Mutating a minibinder against a CBS domain-containing protein

The target was a CBS domain-containing protein from unclassified Candidatus Omnitrophota, possibly a single domain of it.

Target sequence: MKLKDILKVKGSKVWTVKTNQPVREALKILVDQKIGALLVLDEKERIVGIVSERDIVRGCHQNLKTLDAMPVSQLMTKEIVIGSPEDETSYIMGVITHKRVRHIPVVSEGRLQGIVSIGDVVKSVIEDSQYEIHYLKEYISGSGQSQ

Starting minibinder sequence: MTEEEIIEKLLELLEPQAEFYKDKKGKISDENAEYIKENIAESLEEIKEYMKENGLATPAPMELYYKIKRLLQ

Modelled complex:
């Protein structure tokens, strides 16, 4: 299964904010849309970062009293790992764990195709191997209790 | 937003992730399950420490904290 297959099921909608928008706007979108991250765009619509609940949690240690008015650019993660629509989900799962990232923008030929979360990739891996995993669990249970 | 509202919303974002973890942990490798749990737990414990340091560890947010923590077990 490839990242493009995930986007076909999940949809390709990507929620965004601008660098100068306050954290309260980012948090509102995250909660209202029930999503884990937003892409951060500059004035020229370039992808300059990702902001997630983890970034906001880290910002609490800086100054909670001003946190919600703070520009997103102060908290965003600037090191972005980009995926291709043709990347295998198993490969991307390895990238996620090795680089400790949670969200991967999917880009092809300079155009944003969507964003996948660690949850999207995990769900995809489960659904691809769901039949095999189910069979193995039944086999193990039927043949004895190897723990 | 108040400090309390910010904390509550952050916990609200973690709760569905913990529910996903609990539902899927027996269906994926232990290594992948641990990575997902670890990511949630890191944010959860940072929020708890922040609440304690700032007098925000009141019953309502702490109840949600413990609910999420139980989902991660």
């Amino acid at each position: 299964m490839k990242l493009k297959d995930i986007l076909k099921v999940k949809g390709s909608k990507v929620w965004t904010v601008k660098t100068n928008q306050p954290v309260r706007e980012a948090l509102k979108i995250l909660v209202d849309q029930k999503i884990g991250a937003l892409l951060v765009l500059d004035e020229k619509e370039r992808i300059v970062g990702i902001v997630s609940e983890r970034d906001i949690v880290r910002g609490c240690h800086q100054n909670l009293k001003t946190l919600d008015a703070m520009p997103v650019s102060q908290l965003m993660t600037k090191e972005i790992v980009i995926g291709s629509p043709e990347d295998e989900t198993s490969y991307i799962m390895g990238v996620i764990t090795h680089k400790r990232v949670r969200h991967i923008p999917v880009v092809s030929e300079g155009r944003l195709q969507g964003i996948v979360s660690i949850g999207d990739v995990v769900k995809s891996v489960i659904e691809d191997s769901q039949y095999e995993i189910h069979y193995l669990k039944e086999y193990i249970s039927g043949s004895g209790q190897s723990q | 937003m108040t400090e309390e509202e910010i904390i509550e919303k952050l916990l609200e974002l973690l709760e569905p992730q913990a529910e996903f973890y609990k539902d899927k942990k027996g269906k994926i490798s232990d290594e992948n399950a641990e990575y997902i749990k670890e990511n949630i737990a890191e944010s959860l414990e940072e929020i708890k420490e922040y609440m304690k340091e700032n007098g925000l560890a009141t019953p309502a947010p702490m109840e949600l904290y413990y609910k999420i923590k139980r989902l991660l077990q």

All structures and binding changes described here were predicted by computation, and none was observed in an experiment.

The first mutant carried K52R and was predicted to hold the target about as tightly as the starting design. Neither lysine nor arginine at this position on the binder's second helix made steady contact with the target, which probably explains the indifference. The starting design remained the reference, the best design so far and the basis for the next mutant.

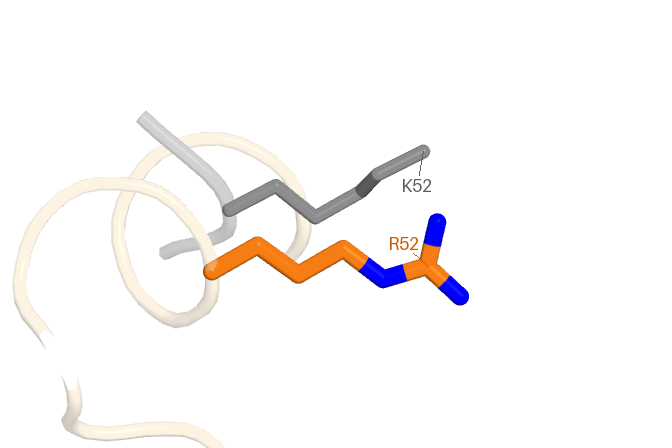
K52R, with no target residue near enough to draw; close-ups show the old side chain in gray, the new in orange and target residues in blue. In every panel, a dashed line is a polar contact in that particular model; the text counts only contacts that most of the models share.

Next the binder received K25G and Y50E, and predicted binding declined. Lys25, on the first helix, had no steady partner, whereas Tyr50, on the second, had rested against the target's Cys60 and Leu64. The mutant could not be placed reliably on the target. Glycine may have loosened the helix, or glutamate may have suited that nonpolar patch poorly. Neither mutation was kept.

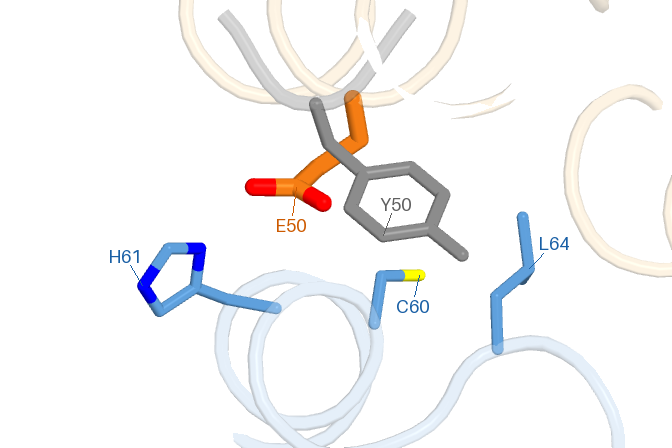
Y50E with target Cys60, His61 and Leu64.

The outcome of I7Y, L13I and F20Q was a predicted loss of binding. Along the binder's first helix, Ile7 had only grazed target Cys60, but Leu13 had lain against Leu30, Val31 and Glu53, and Phe20 against Gly119 and Val122. No dependable bound structure emerged. Reshaping one hydrophobic contact and making another polar could both have hurt, and the set was dropped.

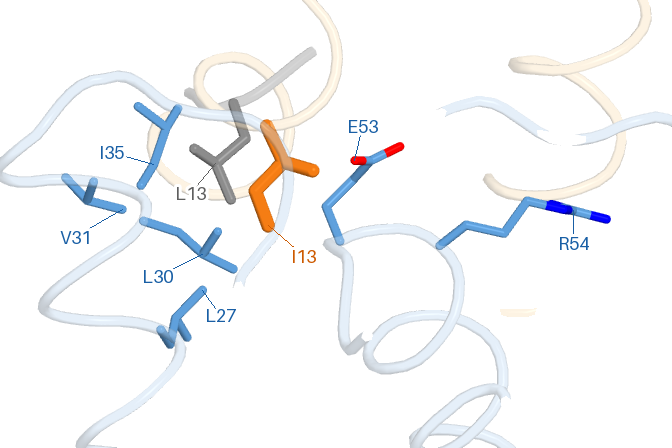
L13I, overlaid on the earlier design's pose, near target Leu27, Leu30, Val31 and Glu53.

The binder with G26P and E42I was expected to bind less avidly than the reference. Gly26 had no lasting target contact, while Glu42, on the second helix, had formed salt bridges with the target's Arg54 and Arg100. Isoleucine cannot pair with arginine that way, and proline may have distorted the end of the first helix. The mutant's position was uncertain, and it was discarded.

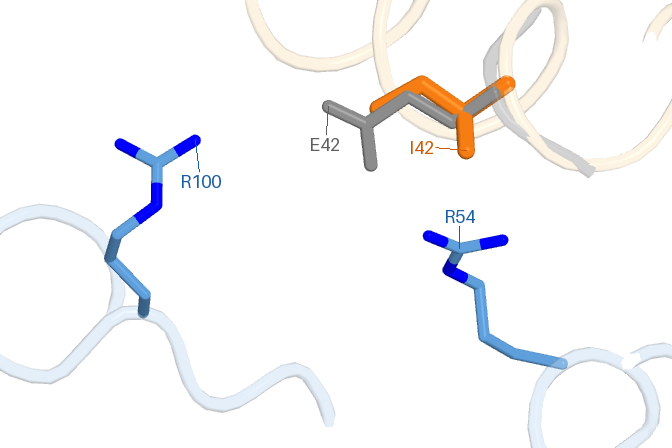
E42I with target Arg54 and Arg100.

With E42K alone, the target was predicted to be held more weakly, again without a clear binding mode. Lysine would bring a positive charge to the target arginines that glutamate had attracted. Together with the previous mutant, this suggested that binder position 42 needs a negative charge, and Glu42 stayed.

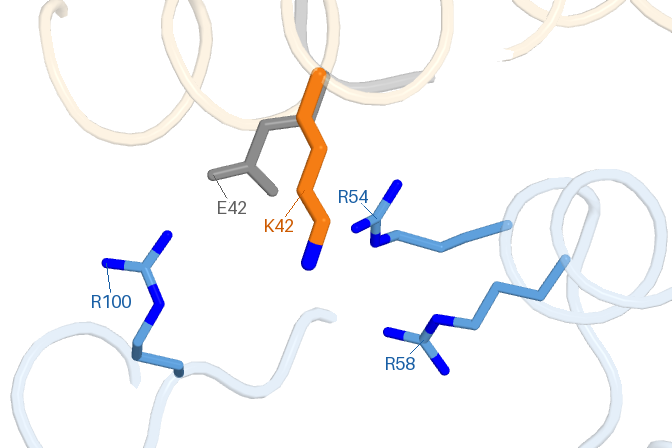
E42K, overlaid on the earlier design's pose, with target Arg54, Arg58 and Arg100.

The second helix then received S43D, E46M and I47L, and predicted binding improved. Ser43 had only brushed the target, whereas Asp43 lay against Arg54 and Val57 and formed salt bridges with Arg54 and Arg102, despite the like charge of target Glu53 nearby. Met46 gave up glutamate's salt bridge to Arg54 but extended its packing from Val57 to Arg58 and His61. Leu47 touched Val57 as isoleucine had. The new charge pairing and broader packing plausibly outweighed the losses, which included binder Leu14's packing on Glu53. This mutant became the reference.

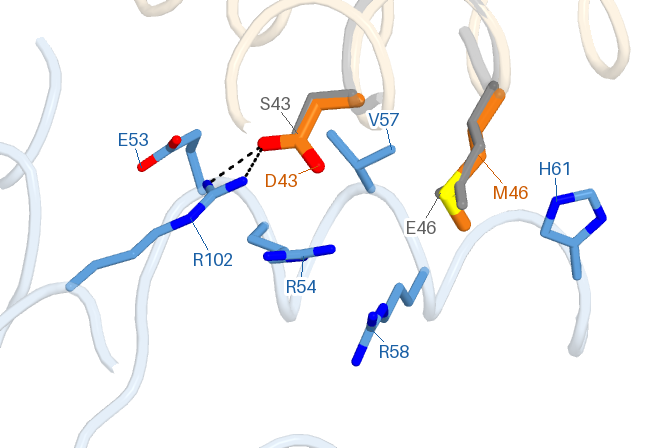
S43D and E46M with target Glu53, Arg54, Val57, Arg58, His61 and Arg102.

The outcome of Y35R and I36L was a large predicted loss of binding. On the second helix, Tyr35 had nestled against the target's Ile96, Thr97, Arg100 and Ile118 and hydrogen-bonded to the backbone of Ile96 and Val101. Ile36 had also touched Ile118. The mutant had no trustworthy placement. Arginine seems ill suited to a largely nonpolar site edged by another arginine, though I36L may have contributed. Both were rejected.

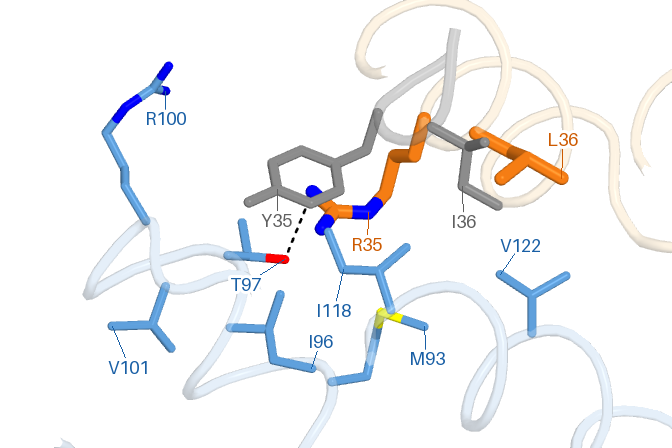
Y35R and I36L with target Met93, Ile96, Thr97, Arg100 and Ile118.

The binder with D43N was expected to bind far less avidly than the reference, and its bound arrangement was unresolved. Asparagine is close to aspartate in size but is neutral, so it cannot form salt bridges with the target's Arg54 and Arg102. In this design the charge apparently mattered much more than any relief from repulsion by Glu53. Asp43 was retained.

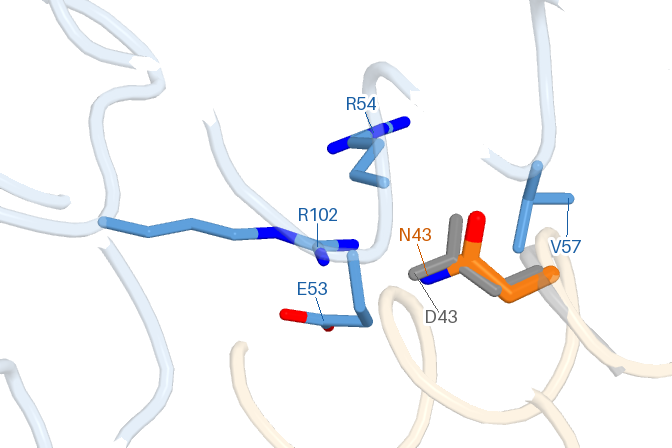
D43N, overlaid on the earlier design's pose, with target Glu53, Arg54, Val57 and Arg102.

With Y35W, the target was predicted to be held far more weakly. No reliable complex emerged to show why. Tryptophan is aromatic like tyrosine, but its larger ring system may not have fitted among the target's Ile96, Thr97, Arg100 and Ile118. The reference was unchanged.

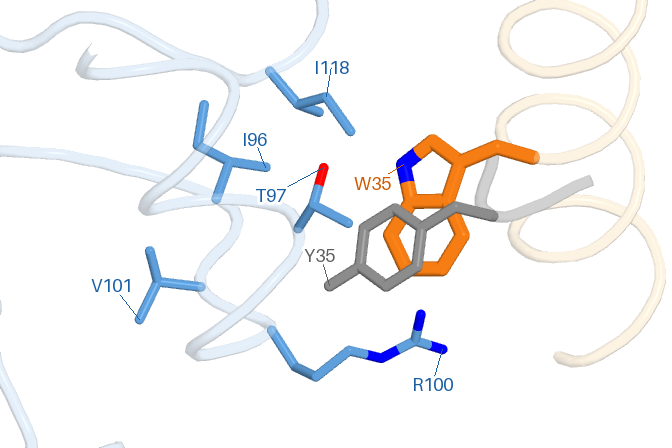
Y35W with target Ile96, Thr97, Arg100, Val101 and Ile118.

The next mutations were M1S, L14Q and Y35P, and predicted binding declined sharply. The binder's N-terminal Met1 had touched target Leu27 and made a backbone hydrogen bond to Asp68, while Leu14 scarcely reached Glu53. Proline at 35 removed the aromatic ring and probably disturbed the second helix, making it a likely but unproven culprit. The mutant had no well-defined pose and was set aside.

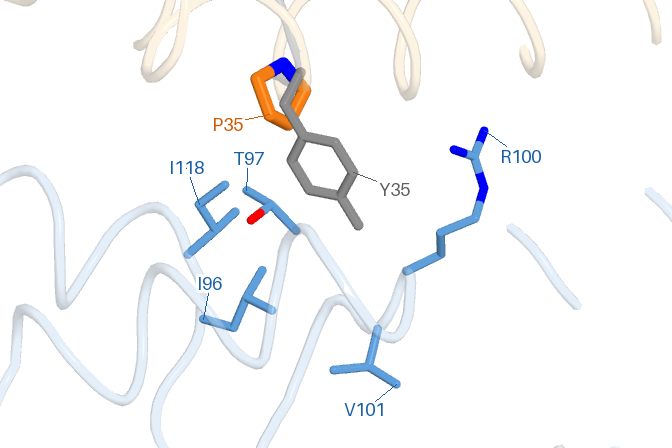
Y35P, overlaid on the earlier design's pose, with target Ile96, Thr97, Arg100 and Ile118.

The outcome of I28L and M46F was a predicted loss of binding. Ile28, in the loop after the binder's first helix, had leaned on target Val122 and Ile126, and Met46 had lain along Val57, Arg58 and His61. Both replacements were hydrophobic, so shape may have been the difficulty, but the placement was too uncertain to tell. Neither was carried forward.

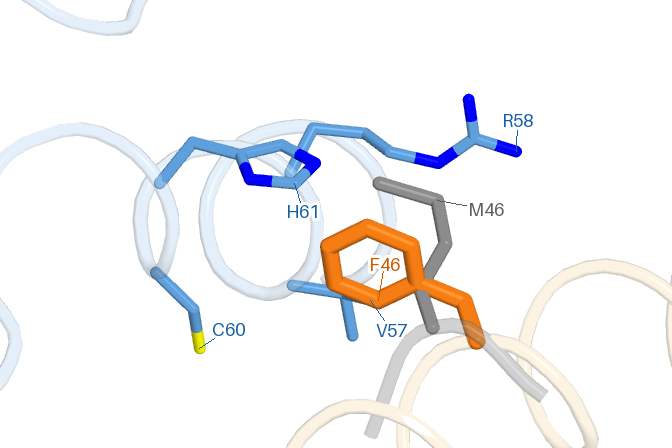
M46F with target Val57, Arg58, Cys60 and His61.

The binder with L13M, F20M and N32Q was expected to bind less avidly than the reference. Met13 kept contact with target Glu53 but lost Leu30 and Val31. Met20 kept Val122 but lost Gly119 and Lys123. Gln32 touched Met93, as asparagine had. Other contacts shifted too, but the flexible methionines seemed to cover the target less well than leucine and phenylalanine. The reference stood.

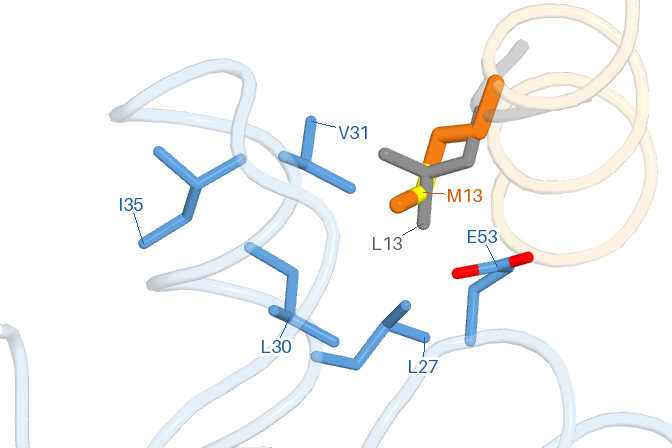
L13M with target Leu27, Leu30, Val31, Ile35 and Glu53.

With K9G, L10V and E49K, the target was predicted to be held more weakly. On the first helix, Gly9 largely gave up lysine's packing against target Leu27 and Val31, and Val10 reached only Ile56, where leucine had also met Glu53 and Val57. Lys49 made firmer contact with His61, while binder Tyr35 lost touch with Arg100. The shortened side chains probably cost more than Lys49 added, and the mutant was dropped.

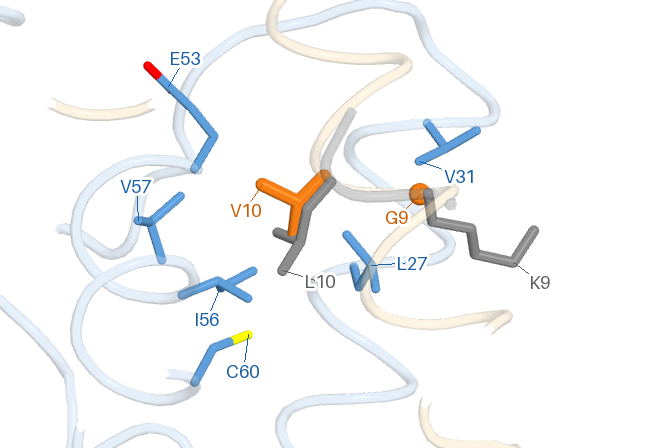
L10V and K9G with target Leu27, Val31, Glu53, Ile56 and Val57.

The binder was then given K9E, F20Y and L56Y, and predicted binding fell steeply, with no convincing placement. Glutamate at 9 put a negative charge by the target's nonpolar Leu27 and Val31. Tyrosine at 20 added a hydroxyl to the ring that had fitted against Gly119, Val122 and Lys123. Either could have hurt, as could a folding effect at loop residue 56, where leucine had no steady target contact. None was kept.

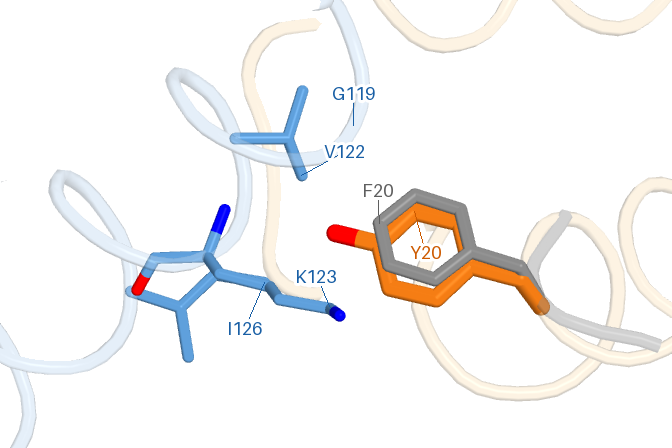
F20Y, overlaid on the earlier design's pose, with target Gly119, Val122, Lys123 and Ile126.

The outcome of E3R and N39M was a large predicted gain in binding. Near the start of the first helix, Glu3 had touched target Leu64 and Lys65, whereas Arg3 had no steady partner. On the second helix, Met39 lost asparagine's hydrogen bond to Arg54, kept the backbone hydrogen bond and packing with Arg102, and newly reached Ile118. Binder Met1 also gained packing against Asp68. Added hydrophobic contact at 39 is a plausible explanation, but neither mutation was tried alone. This mutant became the reference.

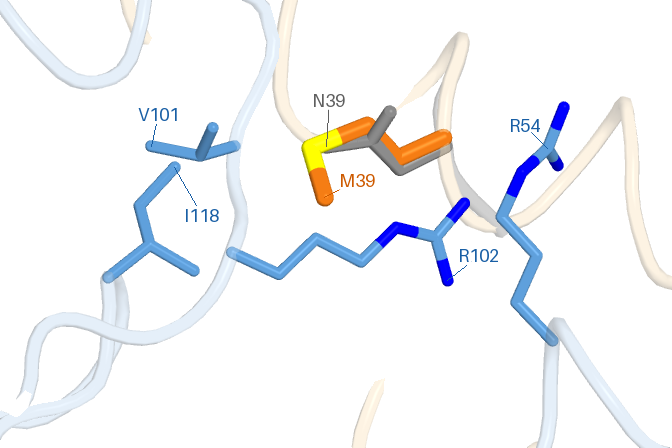
N39M with target Arg54, Val101, Arg102 and Ile118.

The binder with L10V and E12A was expected to bind far less avidly than the reference. Leu10 had spanned the target's Leu27, Glu53, Ile56 and Val57, but valine again reached only Ile56. Ala12 lost just a glancing contact with Val31. Although never tested alone, L10V shrank the contact in both mutants that carried it, suggesting that this site needs leucine's reach. Both mutations were discarded.

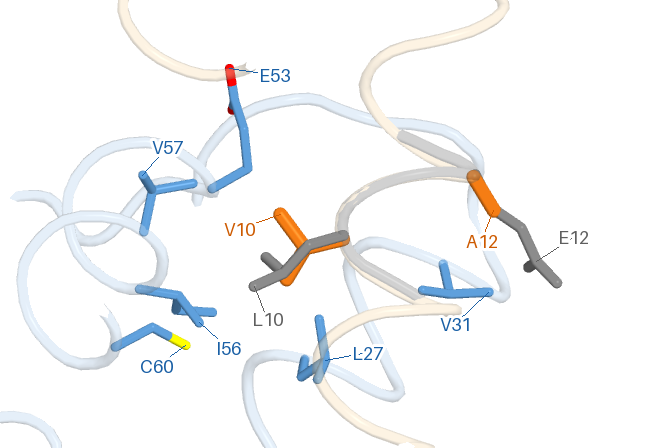
L10V and E12A with target Leu27, Val31, Glu53, Ile56 and Val57.

With Y35F, the target was predicted to be held more tightly. Phenylalanine kept the packing against target Ile96, Thr97, Arg100 and Ile118 while giving up the hydrogen bonds to the target's backbone. Those bonds may not have repaid the cost of taking tyrosine's hydroxyl out of water. Given the results with arginine, tryptophan and proline, the site appeared to favor a six-membered aromatic ring. This mutant became the reference.

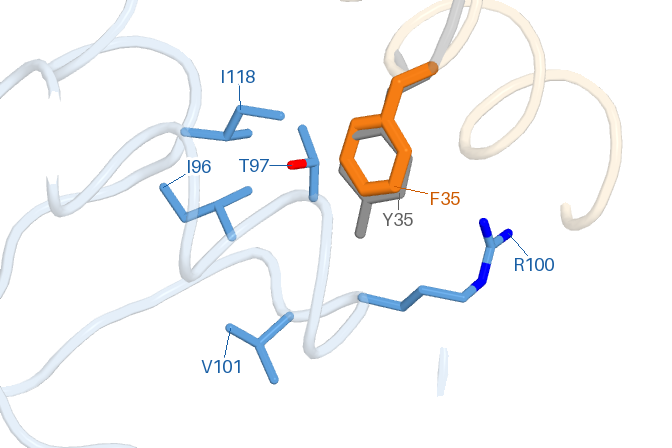
Y35F with target Ile96, Thr97, Arg100, Val101 and Ile118.

The binder next received N32Y, and predicted binding declined. Early in the second helix, tyrosine kept asparagine's contact with target Met93 and added Thr97. The contacts did not explain the decline, a reminder that touching more of the target need not help. Asn32 stayed.

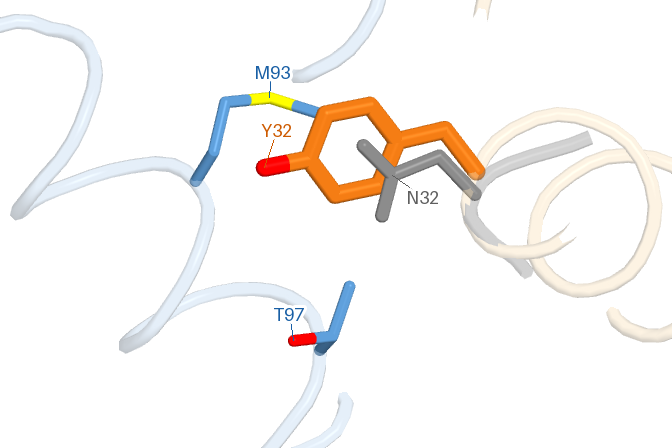
N32Y with target Met93 and Thr97.

The best design overall was therefore the Y35F mutant, which combined E3R, Y35F, N39M, S43D, E46M and I47L. It had a confidently modelled interface and was predicted to bind far better than the starting design.

Final sequence: MTREEIIEKLLELLEPQAEFYKDKKGKISDENAEFIKEMIAEDLEMLKEYMKENGLATPAPMELYYKIKRLLQ

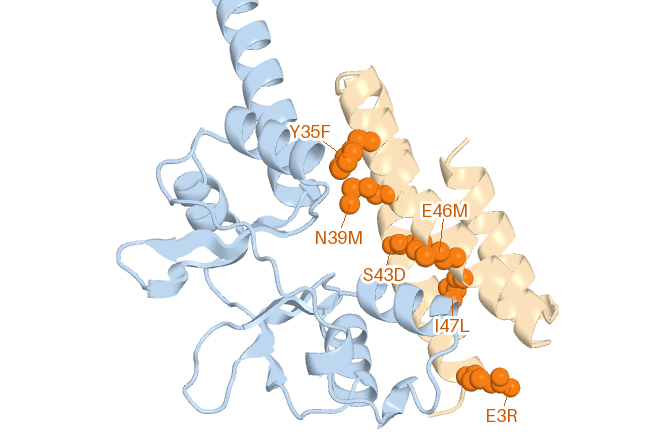
The final complex, with the target in pale blue, the binder in pale orange and side chains that differ from the start as orange spheres.

For this target, the predictions favor well-fitted hydrophobic side chains around an acidic pair. On the binder's first helix, they favor Leu10 against the target's Ile56 and Val57, Leu13 against Leu30 and Val31, and Phe20 against Gly119, Val122 and Lys123, with Lys9 lying over Leu27 and Val31. Loop residue Ile28 extends the contact to Ile126. On the second helix, they favor Phe35 among target Ile96, Thr97, Arg100 and Ile118, Met39 beside Arg102, and Met46 along Val57, Arg58 and His61, with Tyr50 by Cys60. The acids, Glu42 and Asp43, pair with the target's Arg54, Arg100 and Arg102.

The clearest predicted warnings, from single mutations, are against reversing the charge at binder position 42, neutralizing it at 43, or placing tryptophan at 35 or tyrosine at 32. Shortening the side chains at 9 and 10, or replacing Leu13 or Phe20, also appears unfavorable, though that evidence, like the case for the methionines at 39 and 46, comes from combined mutations.